Designing a nanobody against holo-[acyl-carrier-protein] synthase

The target, bacterial holo-[acyl-carrier-protein] synthase: MEIGVDIVEIDRIKKAVNNENFIRKIFTKEEINSIKQKKGESLYRHVAGRFAAKEAVSKVLGTGIGFFRWKDIEILPDKFGKPVVRLYGKALELAESRGFTRLLVSISHCRDYAVAFSMAEGGVKDESGKSFDDEADRQEGH

The starting nanobody: QVQLVESGGGLVQVGGSLRLSCVVSGSISDYDSTGWYRQAPGKRREMVADIVGPDFYRYAGSVKGRFTISRDNAKKTSYLQMNNVKPEDTGVYYCRLIDDYIYWGQGTQVTVSS

Predicted structure:
Amino acid sequence: MEIGVDIVEIDRIKKAVNNENFIRKIFTKEEINSIKQKKGESLYRHVAGRFAAKEAVSKVLGTGIGFFRWKDIEILPDKFGKPVVRLYGKALELAESRGFTRLLVSISHCRDYAVAFSMAEGGVKDESGKSFDDEADRQEGH
Amino acid sequence: QVQLVESGGGLVQVGGSLRLSCVVSGSISDYDSTGWYRQAPGKRREMVADIVGPDFYRYAGSVKGRFTISRDNAKKTSYLQMNNVKPEDTGVYYCRLIDDYIYWGQGTQVTVSS
């Protein structure tokens, strides 16, 4: 079980969101689509929250972002608006190697800050019995 | 091919200063995502300083106020200014670039002597 937390000054997001390279390197296409209708403070708040969430998840993975890309961690709302984590590339490989079965995230904000908390669910039983059950059995049989 | 070449490492006395350089060569049009990492003997490589975007910099808590990351776009060079160095700053310092891929330099040794 691992936890991570990160806090981001929304003011830094205000300066950064107008830079195409920042947005393209940090967010997936689907994440950009999910926020493209937002403007002003709503945009800054959502971008800051997603960035903090990616940082928090990267701390749960134990390395921080530098060993995989920002967009290897995708944060999108479910049908109820709750943020859901999906992992790709090196981030997914790290989560699988750690035996994590799910990564959870919660995002909150105030006027000046966004904060994100992340926790990994997992253990030998959950990892073996869920998305990696067949894989774990085959590798264990070797 | 993208290559990152670090330079400027060496021996420095406690309390002294050192400036590291990282030159990016090859077909990369955007280097705003450069960062400096270090690895001390027996430890994992850790972030020291990172340029995330325009006016968006991050520092490890252990180096805040002492180290400054900067860049010179014309020279395709990232710098790490290390001031008031401490023995725990000893290690191999790596430049890293994130684009469609993650690129690492070969590292430059910094040794802080008492």

The target site has a hydrophobic patch (Ile13, Phe22, Phe51, Trp70), polar neighbours such as Lys25 and Glu55, and a loop that includes Gly66 through Arg69. The binder's CDR2 loop covers the patch, CDR1 lies by Lys25, and CDR3 and the framework meet the target loop. Numbering is sequential along each chain, with no antibody scheme.

All structures and binding effects here are computed, not measured. Each design makes swaps in the current lead, initially the starting nanobody, and is compared with it. Swapped residues are the binder's, and those they touch are the target's.

What happens with leucine in place of Arg58, which forms a salt bridge from CDR2 to Glu55, and valine in place of Ile98, a CDR3 residue resting on Arg69?

Result: The pair is expected to hurt, and no reliable bound structure emerges. Leucine cannot pair with a negative charge, a plausible cost, though the shorter valine may also contribute.

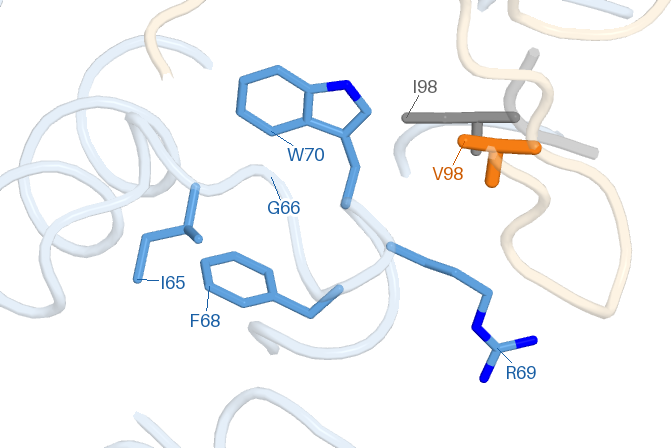
Valine (orange) in place of Ile98 (gray), with target residues including Phe68, Arg69 and Trp70 in blue. Dashes in these pictures mark polar contacts in a single prediction; a bond that most other predictions lack is treated as absent in the text.

How about glutamate in place of that same Ile98, beside Arg69, and aspartate in place of Ser29, which has no lasting contact in CDR1?

Result: This design is predicted to improve binding and becomes the current lead. Glu98 lies against Lys25 and Arg69 and hydrogen-bonds to the Trp70 backbone, while Asp29 only grazes Asn21. Binder Arg96 gains hydrogen bonds to the Gly66 and Phe68 backbones, although binder Asp30 loses its salt bridge to Lys25. Added acids probably suit this positively charged region.

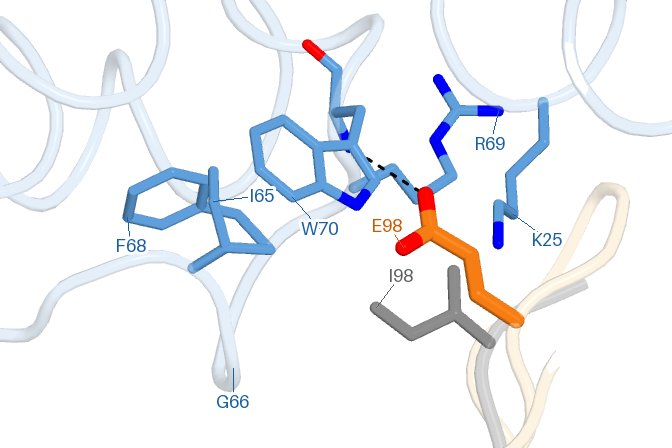
Glutamate in place of Ile98, with target Lys25, Arg69 and Trp70.

In CDR1, Ser33 hydrogen-bonds to Lys25; in CDR3, Ile102 touches Phe67, Phe68 and Arg69. What follows from glutamate in place of Ser33 and valine in place of Ile102?

Result: The swaps are predicted to impair binding severely. With no dependable pose the cause is unclear, but glutamate may be too bulky for serine's space.

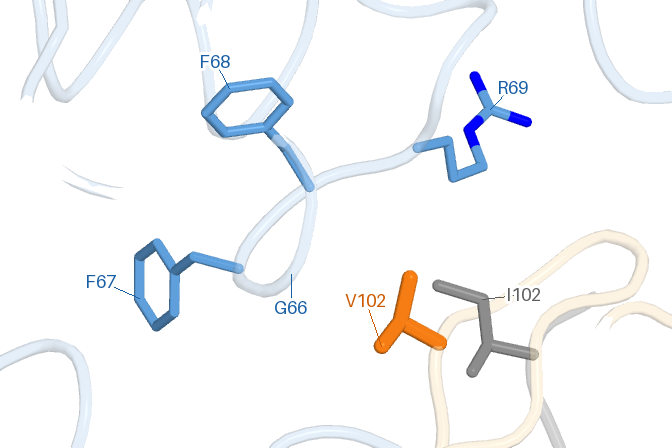
Valine in place of Ile102, beside target Phe67, Phe68 and Arg69.

What if we put proline in place of Ser33, Lys25's hydrogen-bond partner, and serine in place of Gly53, which brushes Phe22 from CDR2?

Result: Together they are expected to help, and both carry forward. Pro33 sits against Trp70 and Ser53 against Phe22. Nearby binder contacts rearrange: Tyr31 gains a hydrogen bond to Asn19 and Asp29 a salt bridge to Lys25, while Asp55 loses its bridge to Lys15. Closer packing on the aromatic rings, perhaps with a stiffer CDR1, may explain the gain.

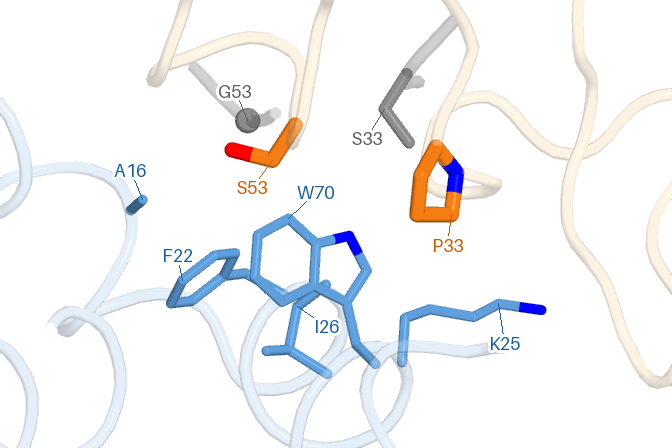
Proline in place of Ser33 and serine in place of Gly53, with target Phe22, Lys25 and Trp70.

Asp29 now pairs with Lys25, and Asp55 in CDR2 leans on Lys15 and Ala16. What comes of tyrosine in place of Asp29 and asparagine in place of Asp55?

Result: Binding is predicted to diminish sharply, and the binder cannot be placed with confidence. Removing two negative charges near target lysines is a possible cause.

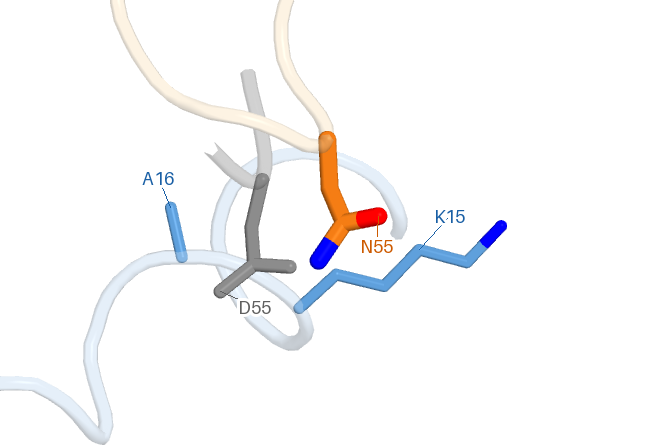
Asparagine in place of Asp55, next to target Lys15 and Ala16.

Within CDR2, Val52 touches Phe22, Ile26 and Phe51, and Phe56 touches Arg12, Ile13, Phe22 and Phe51. How does a design fare with glycine in place of Val52 and tyrosine in place of Phe56?

Result: It is expected to hurt badly and yields no trustworthy pose. Glycine removes a nonpolar side chain, and tyrosine may push a hydroxyl into oily surroundings; either could be responsible.

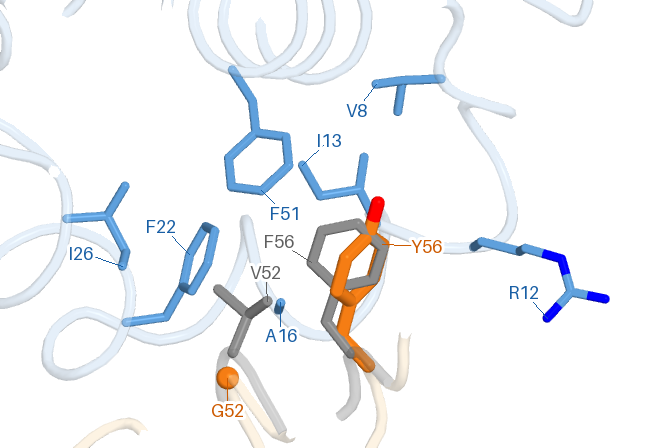
Tyrosine in place of Phe56 and glycine in place of Val52, laid onto the earlier pose, with target Ile13, Phe22 and Phe51.

Glu98 contacts Arg69 and bonds to the Trp70 backbone, while its CDR3 neighbour Asp100 just reaches Arg69. What about isoleucine in place of Glu98 and tyrosine in place of Asp100?

Result: This pair is predicted to impair binding greatly, leaving the pose uncertain. Isoleucine cannot make glutamate's side-chain hydrogen bond, and losing both acids probably weakens attraction to Arg69.

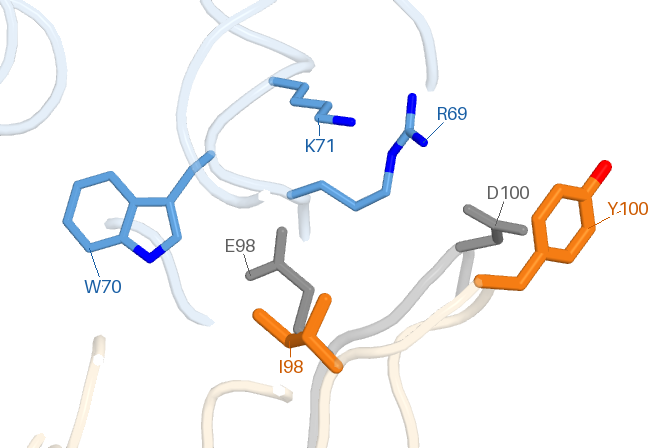
Isoleucine in place of Glu98 and tyrosine in place of Asp100, laid onto the earlier pose, with target Arg69, Trp70 and Lys71.

What would you expect from leucine in place of Val52, which meets Phe22, Ile26 and Phe51, plus valine in place of Ile102, which lies along Phe67, Phe68 and Arg69?

Result: The combination is predicted to boost binding, making it the current lead. Leu52 contacts Phe22, Phe51 and now Trp70, and Val102 keeps Phe68 and Arg69. Binder Tyr31 gains Phe22 and binder Phe56 gains Ala16, though the Asp29 bridge to target Lys25 goes. Leucine may fill the patch better. Since Val102 is acceptable here, Glu33 looks the likelier culprit in their earlier pairing.

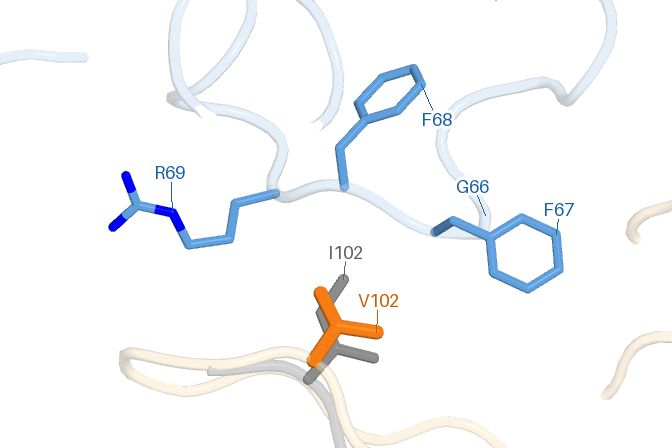
Valine in place of Ile102, with the target loop from Gly66 to Arg69.

Asp55 rests on Lys15, and Phe56 nestles among Arg12, Ile13, Ala16, Phe22 and Phe51. What do histidine in place of Asp55 and methionine in place of Phe56 do?

Result: They are expected to hurt considerably. His55 still touches Lys15, but Met56 misses Ile13 and Ala16, and binder Leu52 leaves Phe22. A flexible chain seems a poor substitute for the ring, and the lost charge may matter too.

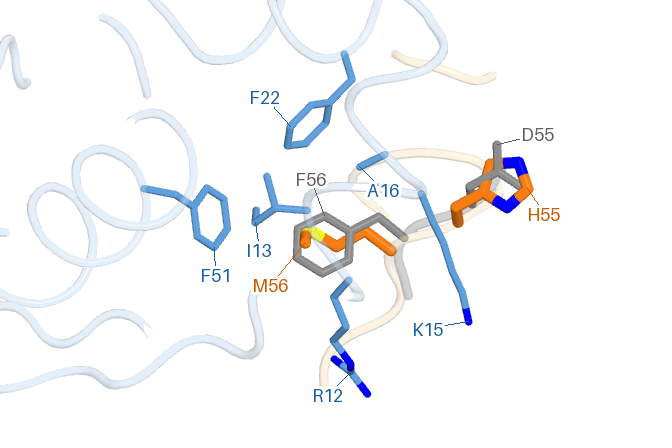
Methionine in place of Phe56 and histidine in place of Asp55, with target Ile13, Lys15, Phe22 and Phe51.

Pro33 sits on Trp70, and Tyr57 in CDR2 hydrogen-bonds through its backbone to Arg12. How about glutamine in place of Pro33 and isoleucine in place of Tyr57?

Result: The design is predicted to diminish binding. Ile57 keeps the backbone bond, but Gln33 only skims Lys25, Ile26 and Trp70. The binder shifts, and its Tyr31 loses the Asn19 hydrogen bond and Phe22 contact. Proline may have been holding CDR1 in position.

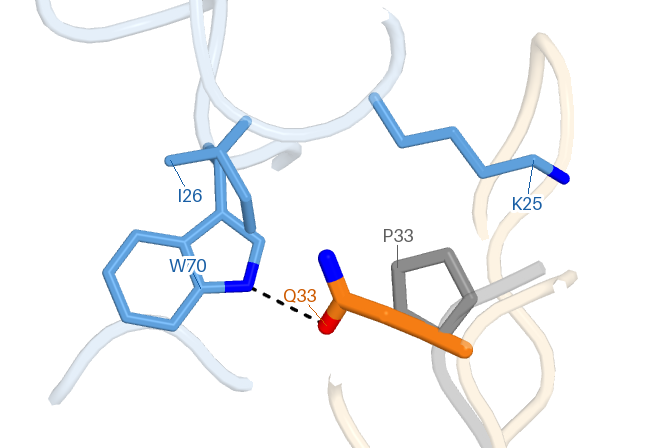
Glutamine in place of Pro33, near target Lys25, Ile26 and Trp70.

Tyr31 in CDR1 hydrogen-bonds to Asn19 and also touches Asn21, Phe22 and Lys25. What happens with leucine in place of Tyr31 and asparagine in place of Pro33, Trp70's partner?

Result: These swaps are expected to hurt. In a shifted pose, Leu31 has no stable contact and Asn33 hardly reaches the target. Binder Asp30 takes over a Lys25 salt bridge from binder Asp32, and both bond to Asn21, apparently too little to repay the lost packing.

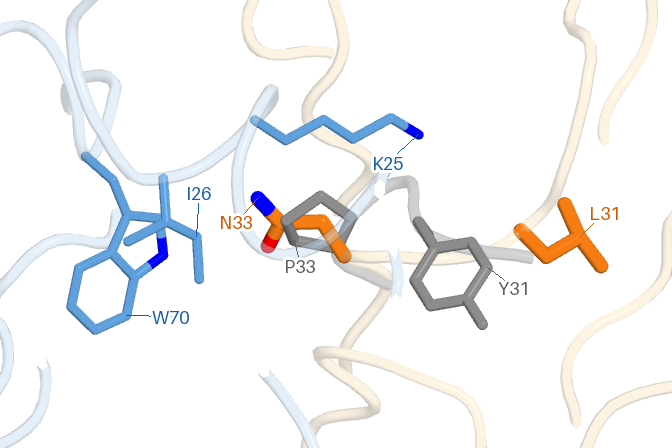
Leucine in place of Tyr31 and asparagine in place of Pro33, the old binder laid onto the new pose, with target Lys25, Ile26 and Trp70.

Leu52 and Phe56 share Phe22 and Phe51 in the hydrophobic patch. What if we put tryptophan in place of Leu52 and leucine in place of Phe56?

Result: This is predicted to impair binding heavily. Trp52 adds Ile26 to the old contacts and Leu56 loses Arg12. The binder moves, breaking hydrogen bonds from its Tyr31 to Asn19 and its Arg44 to the Gly62 backbone. Redistributing bulk may unseat the wider interface.

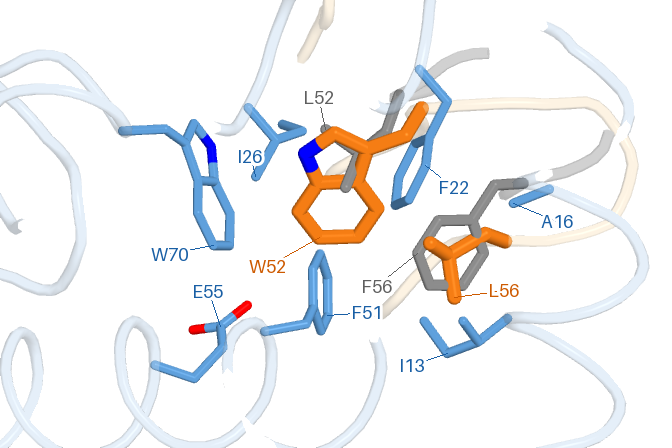
Leucine in place of Phe56 and tryptophan in place of Leu52, with target Phe22, Ile26, Phe51 and Trp70.

What about alanine in place of Leu52, which touches Phe22, Phe51 and Trp70, and methionine in place of Glu98, which engages Arg69 and the Trp70 backbone?

Result: Binding is predicted to diminish steeply, with no convincing pose. Alanine probably leaves a gap, and methionine lacks glutamate's charge and strong hydrogen-bond acceptors.

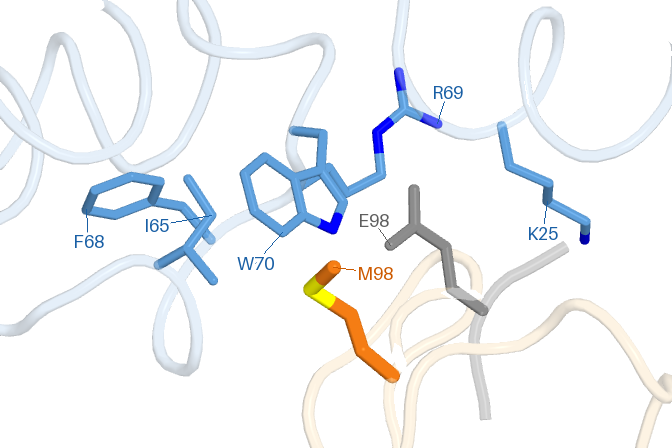
Methionine in place of Glu98, with target Lys25, Arg69 and Trp70.

Asp32 in CDR1 forms a salt bridge with Lys25, and Tyr57's backbone bonds to Arg12. How do glutamate in place of Asp32 and phenylalanine in place of Tyr57 fare?

Result: Though conservative, they are expected to hurt a great deal. Phe57 keeps the backbone bond, while Glu32 scarcely meets Lys25, which pairs with binder Asp99 instead. The acid's length may matter, but the contacts do not explain so large a drop.

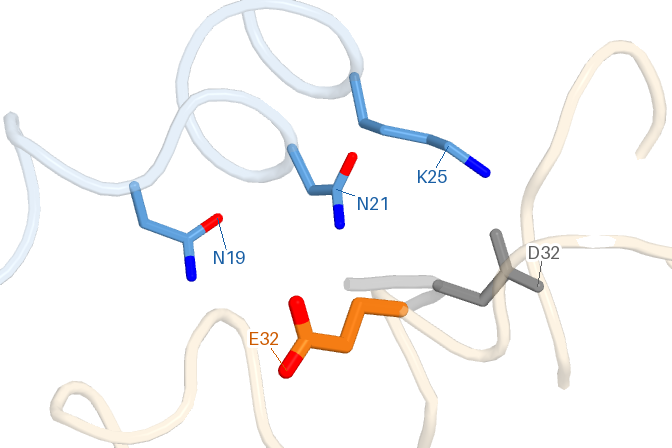
Glutamate in place of Asp32, with target Asn19, Asn21 and Lys25.

Tyr31 spans Asn19, Asn21, Phe22 and Lys25, and Ser53 rests on Phe22. What follows from threonine in place of Tyr31 and isoleucine in place of Ser53?

Result: The pair is predicted to impair binding substantially. Thr31 retains only Asn21. Ile53 reaches Ala16, Asn19 and Phe22, but the pose changes, taking binder Leu52 off Phe22 and binder Arg58 off Phe51. Both the missing ring and crowding by isoleucine are plausible causes.

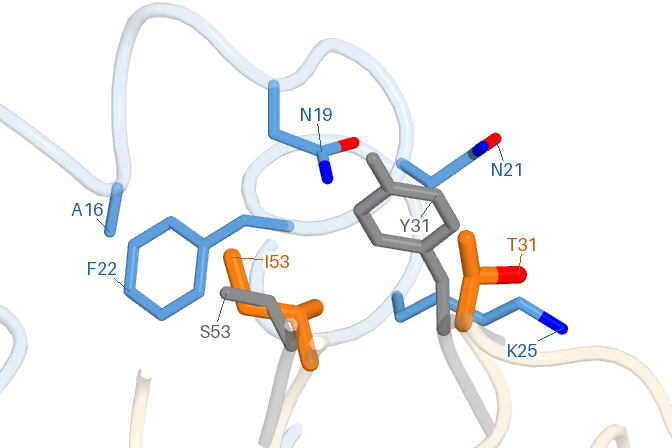
Threonine in place of Tyr31 and isoleucine in place of Ser53, with target Ala16, Asn19, Asn21 and Phe22.

What of glycine in place of Ser53, against Phe22, and leucine in place of Phe56, whose partners include Ile13, Ala16 and Phe22?

Result: This design is expected to hurt markedly. Gly53 makes no lasting contact, Leu56 loses Ile13 and Ala16, and binder Tyr31 leaves Phe22. Binder Asp29 regains its Lys25 bridge, which seemingly cannot offset an underfilled patch.

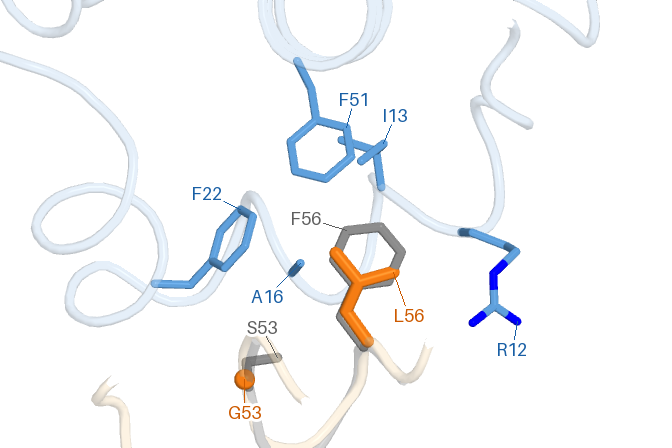
Leucine in place of Phe56 and glycine in place of Ser53, with target Ile13, Ala16, Phe22 and Phe51.

The best design overall carries Asp29, Pro33, Leu52, Ser53, Glu98 and Val102, and is predicted to improve binding greatly over the start, with a confidently modelled interface.

Its sequence: QVQLVESGGGLVQVGGSLRLSCVVSGSIDDYDPTGWYRQAPGKRREMVADILSPDFYRYAGSVKGRFTISRDNAKKTSYLQMNNVKPEDTGVYYCRLEDDYVYWGQGTQVTVSS

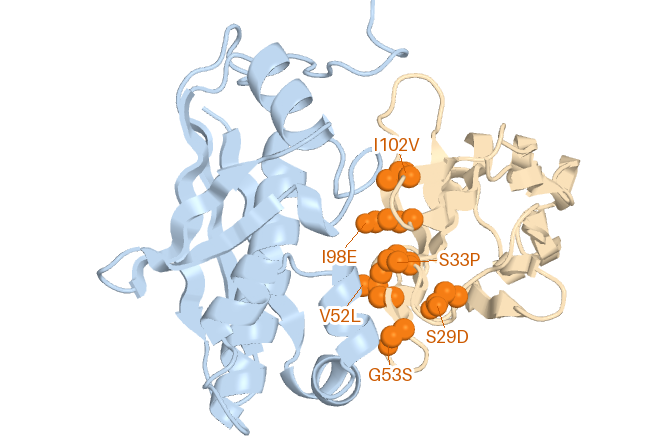
The final complex, with the target pale blue, the binder pale orange and side chains that differ from the start as orange spheres.

So what does this target want? Swaps come in pairs, so single-position preferences remain inferences. On the hydrophobic patch, the predictions favor closely fitted binder side chains: phenylalanine at 56, leucine at 52, a small serine at 53 and proline at 33, with Tyr31 linking target Phe22 and Asn19. Around it they favor complementary charges: binder Asp32 and Glu98 near target Lys25 and Arg69, and binder Arg58 opposite target Glu55. Binder Arg96, Val102 and the framework's Tyr37, Arg45 and Trp104 hold the target loop. The predictions disfavor replacing the binder's rings at 31 and 56, making 52 tiny or very bulky, putting longer polar chains at 33, and stripping acids that face the target's positive charges.